The target is a nucleotidyltransferase family protein from Leptolinea sp.

Target sequence: MCMNNRLPMLINKIEGSKTELIDRFHIKQLSLFGSYIRGTETPESDLDILVSFSILPSLFEFVDLQLFLTDLLGVKVDLVILDDLKPFLSHNILHEKINIL

Starting binder sequence: SELRELKRMLREEAGGKVTQLEKLIDILINMPSASPEERREGLKTLRGGLDVLRRFKASEKFKMMSPEDQEIIKMMIKLIEEEIARN

Computed backbone of the complex, before any changes:
Amino acid sequence: MCMNNRLPMLINKIEGSKTELIDRFHIKQLSLFGSYIRGTETPESDLDILVSFSILPSLFEFVDLQLFLTDLLGVKVDLVILDDLKPFLSHNILHEKINIL
Amino acid sequence: SELRELKRMLREEAGGKVTQLEKLIDILINMPSASPEERREGLKTLRGGLDVLRRFKASEKFKMMSPEDQEIIKMMIKLIEEEIARN
Repeated sequence: MCMNNRLPMLINKIEGSKTELIDRFHIKQLSLFGSYIRGTETPESDLDILVSFSILPSLFEFVDLQLFLTDLLGVKVDLVILDDLKPFLSHNILHEKINIL
Repeated sequence: SELRELKRMLREEAGGKVTQLEKLIDILINMPSASPEERREGLKTLRGGLDVLRRFKASEKFKMMSPEDQEIIKMMIKLIEEEIARN
């Protein structure tokens, strides 16, 4: 697998953990957006992840998910909860996002 | 020990479930006996975890946590920083 395009590998890792993401973390929807989707990411770039939940997490469970994804993916993760997204920011994100779960 | 005490506290907070924070503690507990490869992988995980915890501590969400949960996050950061500094 070519290391110049990291996105397919990251998607495969997320899909490989689908059961745990749904069952343990109660994820309803998971999408990628930002520089990785636009192809402008650098090694220092965050992987921007948009999530929604069937059961809203506690703050402790939110940290747990962010740690889980960071370890799983091996990159810096910026996790955004859909319900927390302010309307003026959501337009750009919803326009570009790629749904994974 | 301080690490085993923290591990017990985290397990209780999680209702008996194993969490990513507990996995970070396990890395810290096992580091003295880790092989070179285990140490390299453990440090990578600890650095990623430290970044997450530091960013969370700086967030509005952290301010909403109970004082007890805030102390857990602070203690985790301190212990991870000390391990990374040890090389």

All structures and binding changes here are computed predictions, and none has been confirmed by measurement.

## Variant 1

The binder's Val18 grazes the target's Arg24, and its Gly49 grazes the target's Leu67. With valine 18 to alanine and glycine 49 to glutamine, is the variant predicted to bind less or more avidly than its parent, the starting design?

More avidly. Gln49 lies against Leu67 and hydrogen-bonds to its backbone, while Ala18 only brushes the target's Phe60 and Asp64. Giving position 49 a side chain plausibly helps, though neither swap is tested alone. Both carry forward into the new parent.

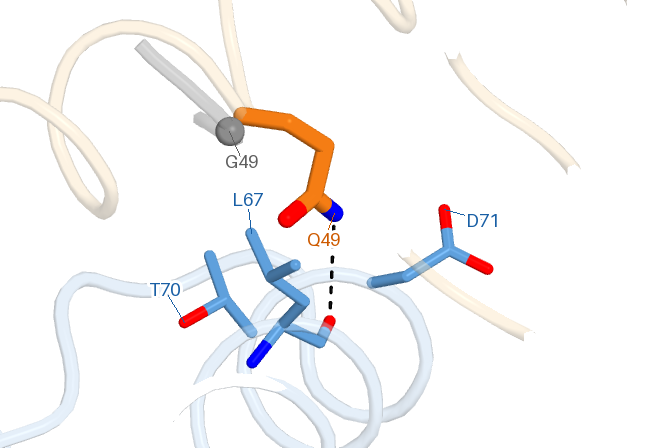
Glycine 49 to glutamine near the target's Leu67, Thr70 and Asp71, with the old residue gray, the new one orange and the target blue. These views use one predicted model apiece and draw its polar contacts as dashes; the discussion ignores those that don't recur across predictions.

## Variant 2

The binder's Ala18 makes little contact, but Gln20 hydrogen-bonds to the target's Arg24 and packs against Asp64, Leu67 and Phe68. Do alanine 18 to tyrosine and glutamine 20 to tyrosine improve predicted affinity?

No, it is far poorer. The variant cannot be placed reliably on the target, so its contacts are unknown. Two bulky rings may crowd this site.

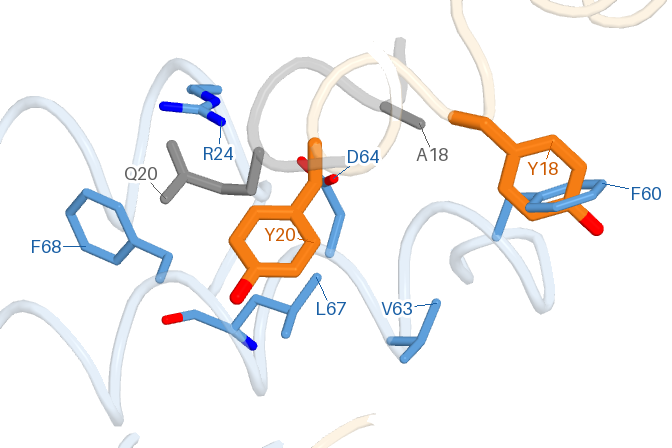
Tyrosines replacing Ala18 and Gln20, laid onto the parent's pose near the target's Arg24, Asp64 and Phe68.

## Variant 3

The binder's Leu24 touches the target's Leu67, while Lys61 lies against Leu59 and Phe62 and forms a salt bridge with Asp84. Does predicted affinity rise or fall with leucine 24 to alanine and lysine 61 to methionine?

It falls sharply. Ala24 has no lasting contact, and Met61 keeps the packing but lacks the charge for a salt bridge. Either loss could matter.

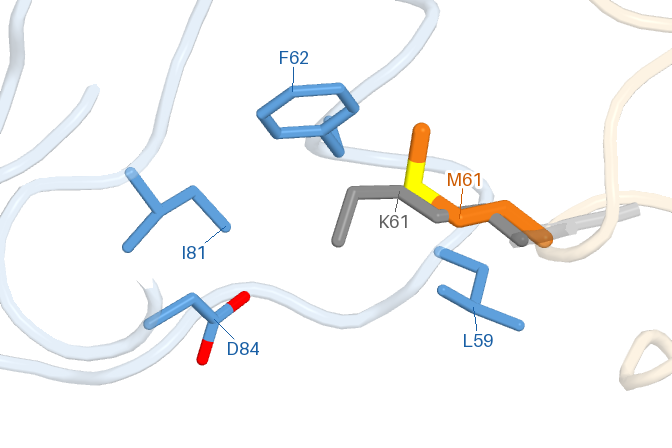
Lysine 61 to methionine beside the target's Leu59, Phe62 and Asp84.

## Variant 4

The binder's Leu21 packs against the target's Leu67 and hydrogen-bonds to Asp64 through its backbone, while Phe56 rests on Val63. Should leucine 21 to alanine and phenylalanine 56 to isoleucine make modelled binding less or more avid?

Much less avid. Ile56 still reaches Val63, but Ala21 scarcely meets Asp64 or Leu67. Smaller side chains probably leave this hydrophobic surface poorly covered.

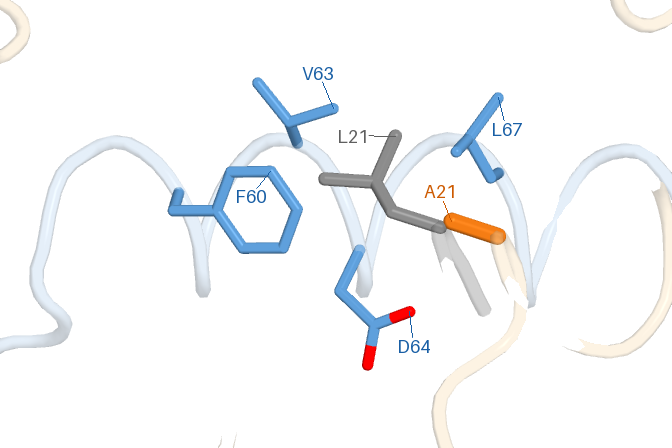
Leucine 21 to alanine near the target's Phe60, Val63, Asp64 and Leu67.

## Variant 5

The binder's Leu24 meets the target's Leu67, and Met65 covers Leu59 and Phe60. Do leucine 24 to methionine and methionine 65 to tryptophan give better predicted affinity?

No, much poorer. Met24 only grazes Leu67. Trp65 bonds to the target's Pro57 backbone and touches Ser58, Leu59 and Phe62, but leaves Phe60. The binder's Lys61 also loses its salt bridge, suggesting that the large ring gains contacts by displacing useful ones.

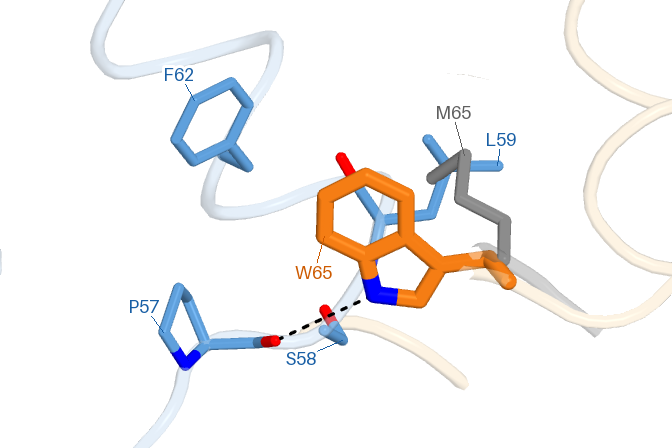
Methionine 65 to tryptophan by the target's Pro57, Leu59 and Phe62, with the parent laid onto the new pose.

## Variant 6

The binder's Gln20 hydrogen-bonds to the target's Arg24, and Asp51 brushes Lys76. With glutamine 20 to valine and aspartate 51 to threonine, is the variant expected to gain or lose affinity?

It loses a great deal. Val20 still touches the target's Leu67 and Phe68, but its nonpolar side chain cannot bond to Arg24. Thr51 packs against Lys76, yet gives up a negative charge near that lysine. Both polar losses may contribute.

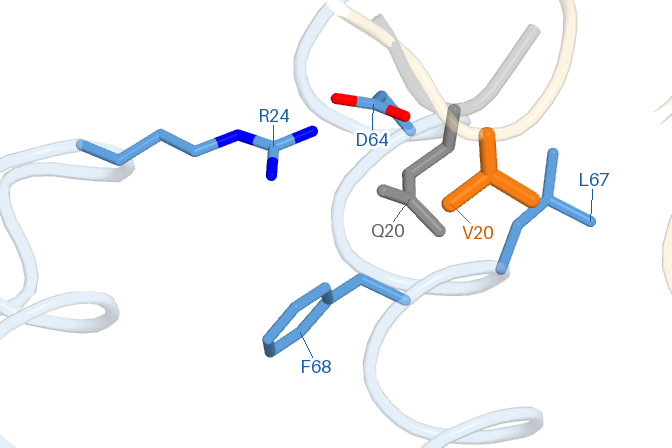
Glutamine 20 to valine among the target's Arg24, Asp64, Leu67 and Phe68.

## Variant 7

The binder's Asp51 hardly touches the target's Lys76, while Met65 spans Leu59 and Phe60. Do aspartate 51 to tryptophan and methionine 65 to histidine make predicted binding less or more avid?

Far less avid. Trp51 adds packing against Lys76 and Val77, but His65 keeps only Leu59. A polar ring probably suits this greasy patch less than methionine does, though the tryptophan may share the blame.

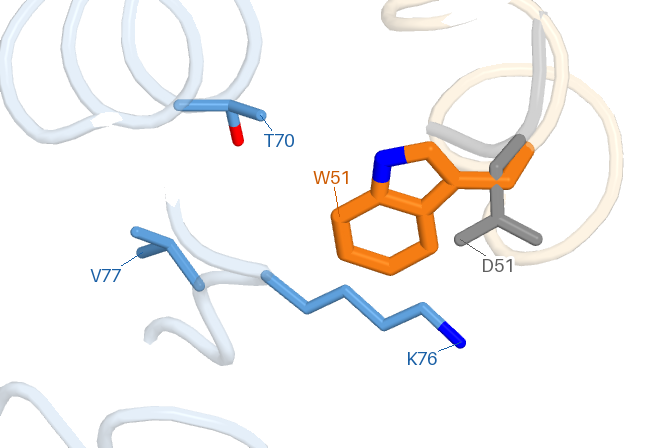
Aspartate 51 to tryptophan near the target's Thr70, Lys76 and Val77.

## Variant 8

The binder's Gln49 bonds to the target's Leu67 backbone, and Lys61 pairs with Asp84. Is predicted affinity better after glutamine 49 to asparagine and lysine 61 to methionine?

No, it is poorer. The shorter Asn49 still touches Leu67 but bonds to the target's Asp71 instead, and Met61 again lacks the salt bridge. Variant 3 shares Met61 and fares worse, hinting that its Ala24 carries a cost of its own.

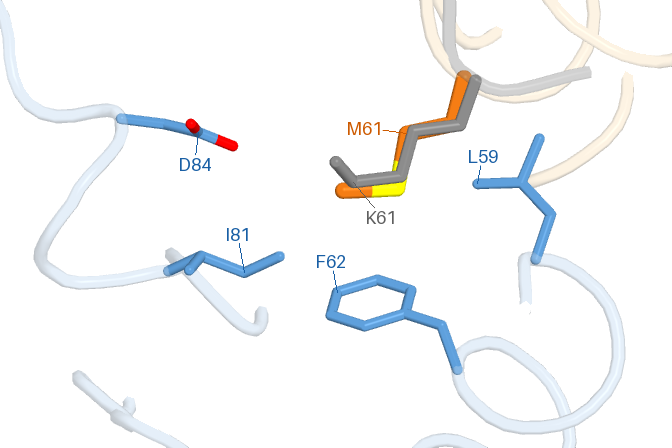
Lysine 61 to methionine near the target's Phe62, Ile81 and Asp84.

## Variant 9

The binder's Leu21 and Phe56 sit on the target's Leu67 and Val63, respectively. Is affinity predicted to be gained or lost with leucine 21 to methionine and phenylalanine 56 to leucine?

Lost, by a wide margin. Met21 keeps Leu67 and the backbone bond to Asp64 while adding Phe60, and Leu56 keeps Val63. The contacts do not explain the drop; exact side-chain shape may matter here.

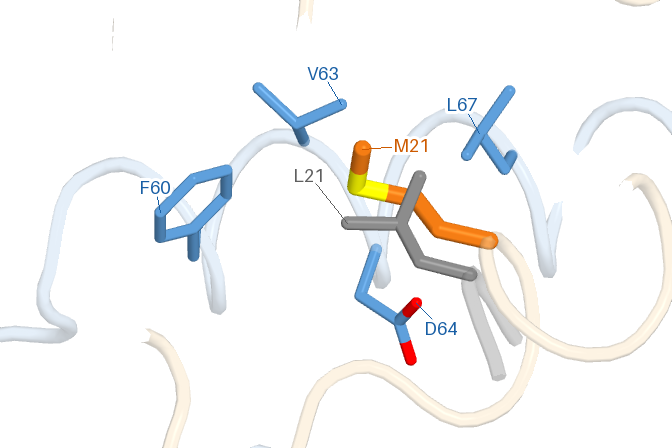
Leucine 21 to methionine beside the target's Phe60, Val63, Asp64 and Leu67.

## Variant 10

The binder's Met65 touches the target's Leu59 and Phe60, and Asp69 also meets Phe60. With methionine 65 to leucine and aspartate 69 to asparagine, is binding expected to be less or more avid?

Much less avid. Both new residues keep those partners, but the binder's Ala14, Lys17 and Thr19 lose their links to the target's Phe60, Glu61 and Arg24, respectively. The binder may sit differently, though the cause is unclear.

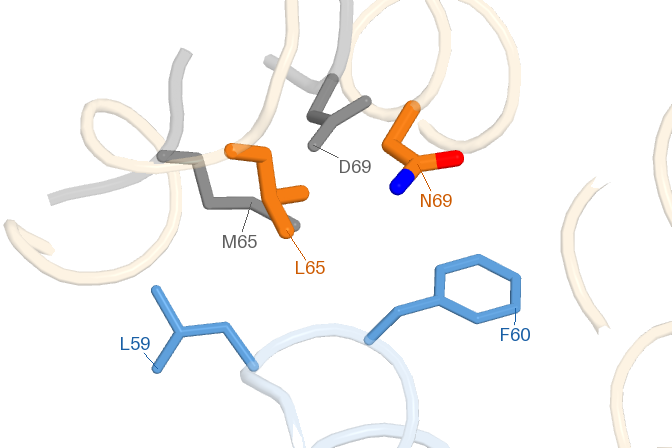
Methionine 65 to leucine and aspartate 69 to asparagine at the target's Leu59 and Phe60.

## Variant 11

The binder's Gln20 bonds to the target's Arg24, and Lys61 pairs with Asp84. Do glutamine 20 to lysine and lysine 61 to valine yield better computed affinity?

No, far poorer. Lys20 forms a salt bridge with the target's Asp71 but drops Arg24, whose positive charge it shares. Val61 retains Leu59 and Phe62 but loses Asp84. One new ion pair apparently cannot replace the two lost links.

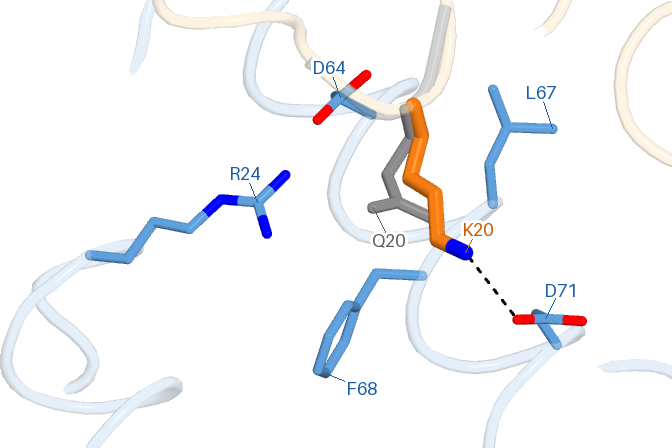
Glutamine 20 to lysine near the target's Arg24, Asp64 and Asp71.

## Variant 12

The binder's Asp69 and Ile72 both rest against the target's Phe60. Does the variant gain or lose predicted affinity with aspartate 69 to tyrosine and isoleucine 72 to tyrosine?

It loses heavily. Both tyrosines touch Phe60, but the binder's Ala14 no longer does. Aromatic rings often pack well together, yet two more may overfill this space.

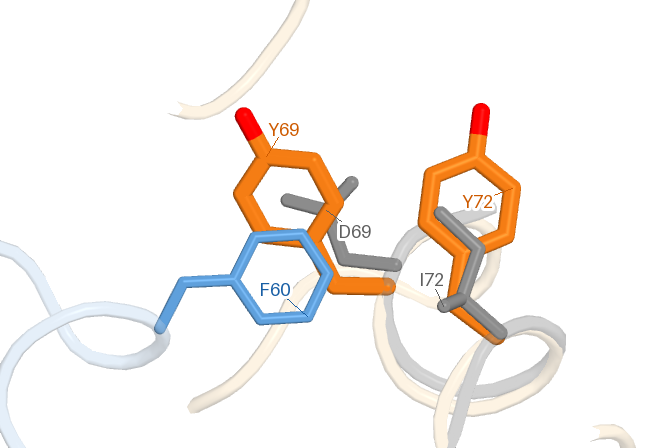
Tyrosines replacing Asp69 and Ile72 around the target's Phe60.

## Variant 13

The binder's Lys17 lies against the target's Glu61, and Leu21 against Leu67. Would lysine 17 to tyrosine and leucine 21 to lysine make modelled binding less or more avid?

Far less avid, and no dependable pose emerges. Lys21 would bring a charge onto a hydrophobic surface, while Tyr17 would remove a favorable one near Glu61. Either explanation is tentative.

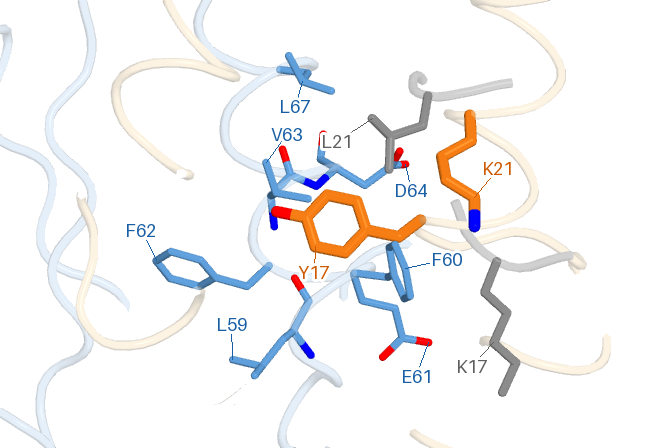
Leucine 21 to lysine and lysine 17 to tyrosine, laid onto the parent's pose near the target's Glu61 and Leu67.

## Variant 14

The binder's Leu24 and Gln49 both touch the target's Leu67, with Gln49 also bonding to its backbone. Do leucine 24 to valine and glutamine 49 to methionine raise predicted affinity?

No, they lower it. Val24 appears too short for steady contact, and Met49 packs without the hydrogen bond. The binder's Leu53 also leaves Leu67, so a looser grip on that residue is the likely cost.

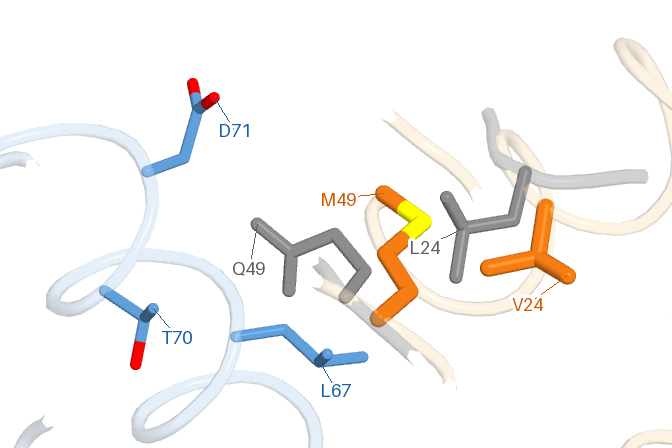
Glutamine 49 to methionine beside the target's Leu67, Thr70 and Asp71.

## Variant 15

The binder's Ala18 skims the target's Phe60 and Asp64, and Arg55 forms a salt bridge with Asp46. Is affinity expected to rise or fall with alanine 18 to tyrosine and arginine 55 to glutamate?

Neither; it stays about the same, and the parent is kept. Glu55 sits near the like-charged Asp46 but pairs with the target's Lys76, while Tyr18 makes a backbone hydrogen bond with Arg24. Gains and losses may cancel. Since Tyr18 is tolerated here, Tyr20 becomes the likelier culprit in variant 2.

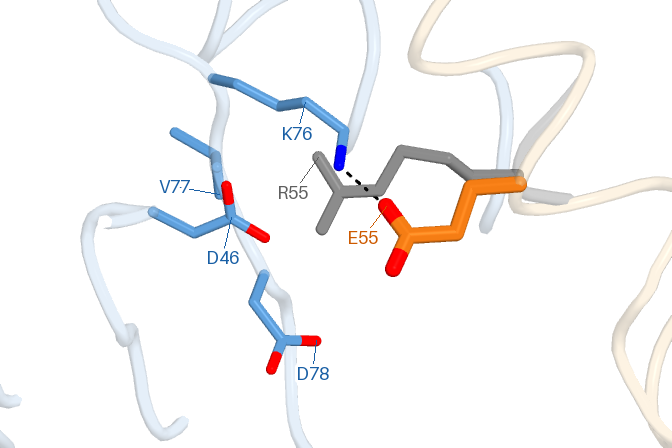
Arginine 55 to glutamate near the target's Asp46 and Lys76.

## Variant 16

The binder's Gln20 bonds to the target's Arg24 and packs against Asp64, Leu67 and Phe68, while Gly48 grazes Thr70. With glutamine 20 to glutamate and glycine 48 to alanine, is predicted binding less or more avid?

More avid. Glu20 keeps glutamine's shape and packing and forms a salt bridge with Arg24, which probably outweighs repulsion from Asp64. Ala48 makes no lasting contact but may steady its helix, and the binder's Leu21 and Gln49 now reach Val63 and Thr70, respectively. The swaps are not tested separately, and both pass into the new parent.

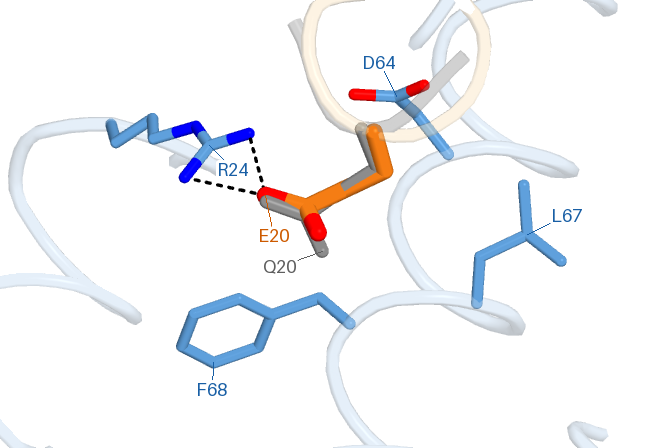
Glutamine 20 to glutamate among the target's Arg24, Asp64, Leu67 and Phe68.

## Variant 17

The binder's Glu13 touches the target's Phe60, and Phe56 touches Val63. Do glutamate 13 to methionine and phenylalanine 56 to tyrosine give better predicted affinity than the parent has?

No, poorer. Both contacts persist, and Tyr56 adds a hydrogen bond to the target's Leu59 backbone. However, the binder's Ala14, Lys17 and Thr19 lose their links to Phe60, Glu61 and Arg24, so a slight repositioning may offset the new bond.

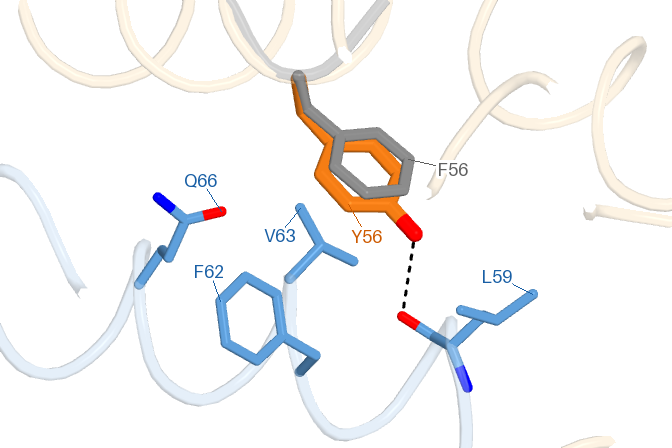
Phenylalanine 56 to tyrosine near the target's Leu59, Phe62 and Val63.

## What the predictions favor

The best design is variant 16, which carries Ala18, Glu20, Ala48 and Gln49. It has a confidently modelled interface and is predicted to bind far better than the starting design.

Final binder sequence: SELRELKRMLREEAGGKATELEKLIDILINMPSASPEERREGLKTLRAQLDVLRRFKASEKFKMMSPEDQEIIKMMIKLIEEEIARN

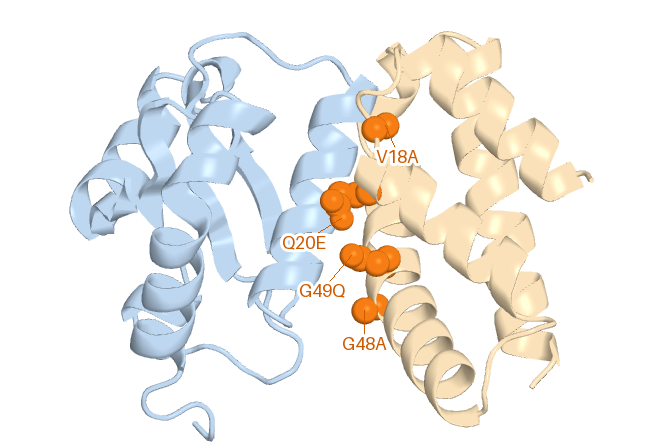
The final complex, with the target pale blue, the binder pale orange and side chains that differ from the start as orange spheres.

The predictions favor close-fitting hydrophobic cover for the target's Leu59, Phe60, Val63 and Leu67. The binder supplies it with leucines at 21, 24 and 53, valine at 52, phenylalanine at 56, methionine at 65 and isoleucines at 72 and 73.

Around that core, they favor polar side chains with matching partners: glutamate at 20 for the target's Arg24, glutamine at 49 for the Leu67 backbone, and lysine at 61 for Asp84. Binder positions 18 and 55 seem more tolerant.

The changes to avoid appear to be shortening or charging the core leucines, reshaping positions 56 and 65, removing Lys61's charge, and crowding rings onto position 20 or around the target's Phe60. Because every swap comes paired with another, these preferences remain inferences.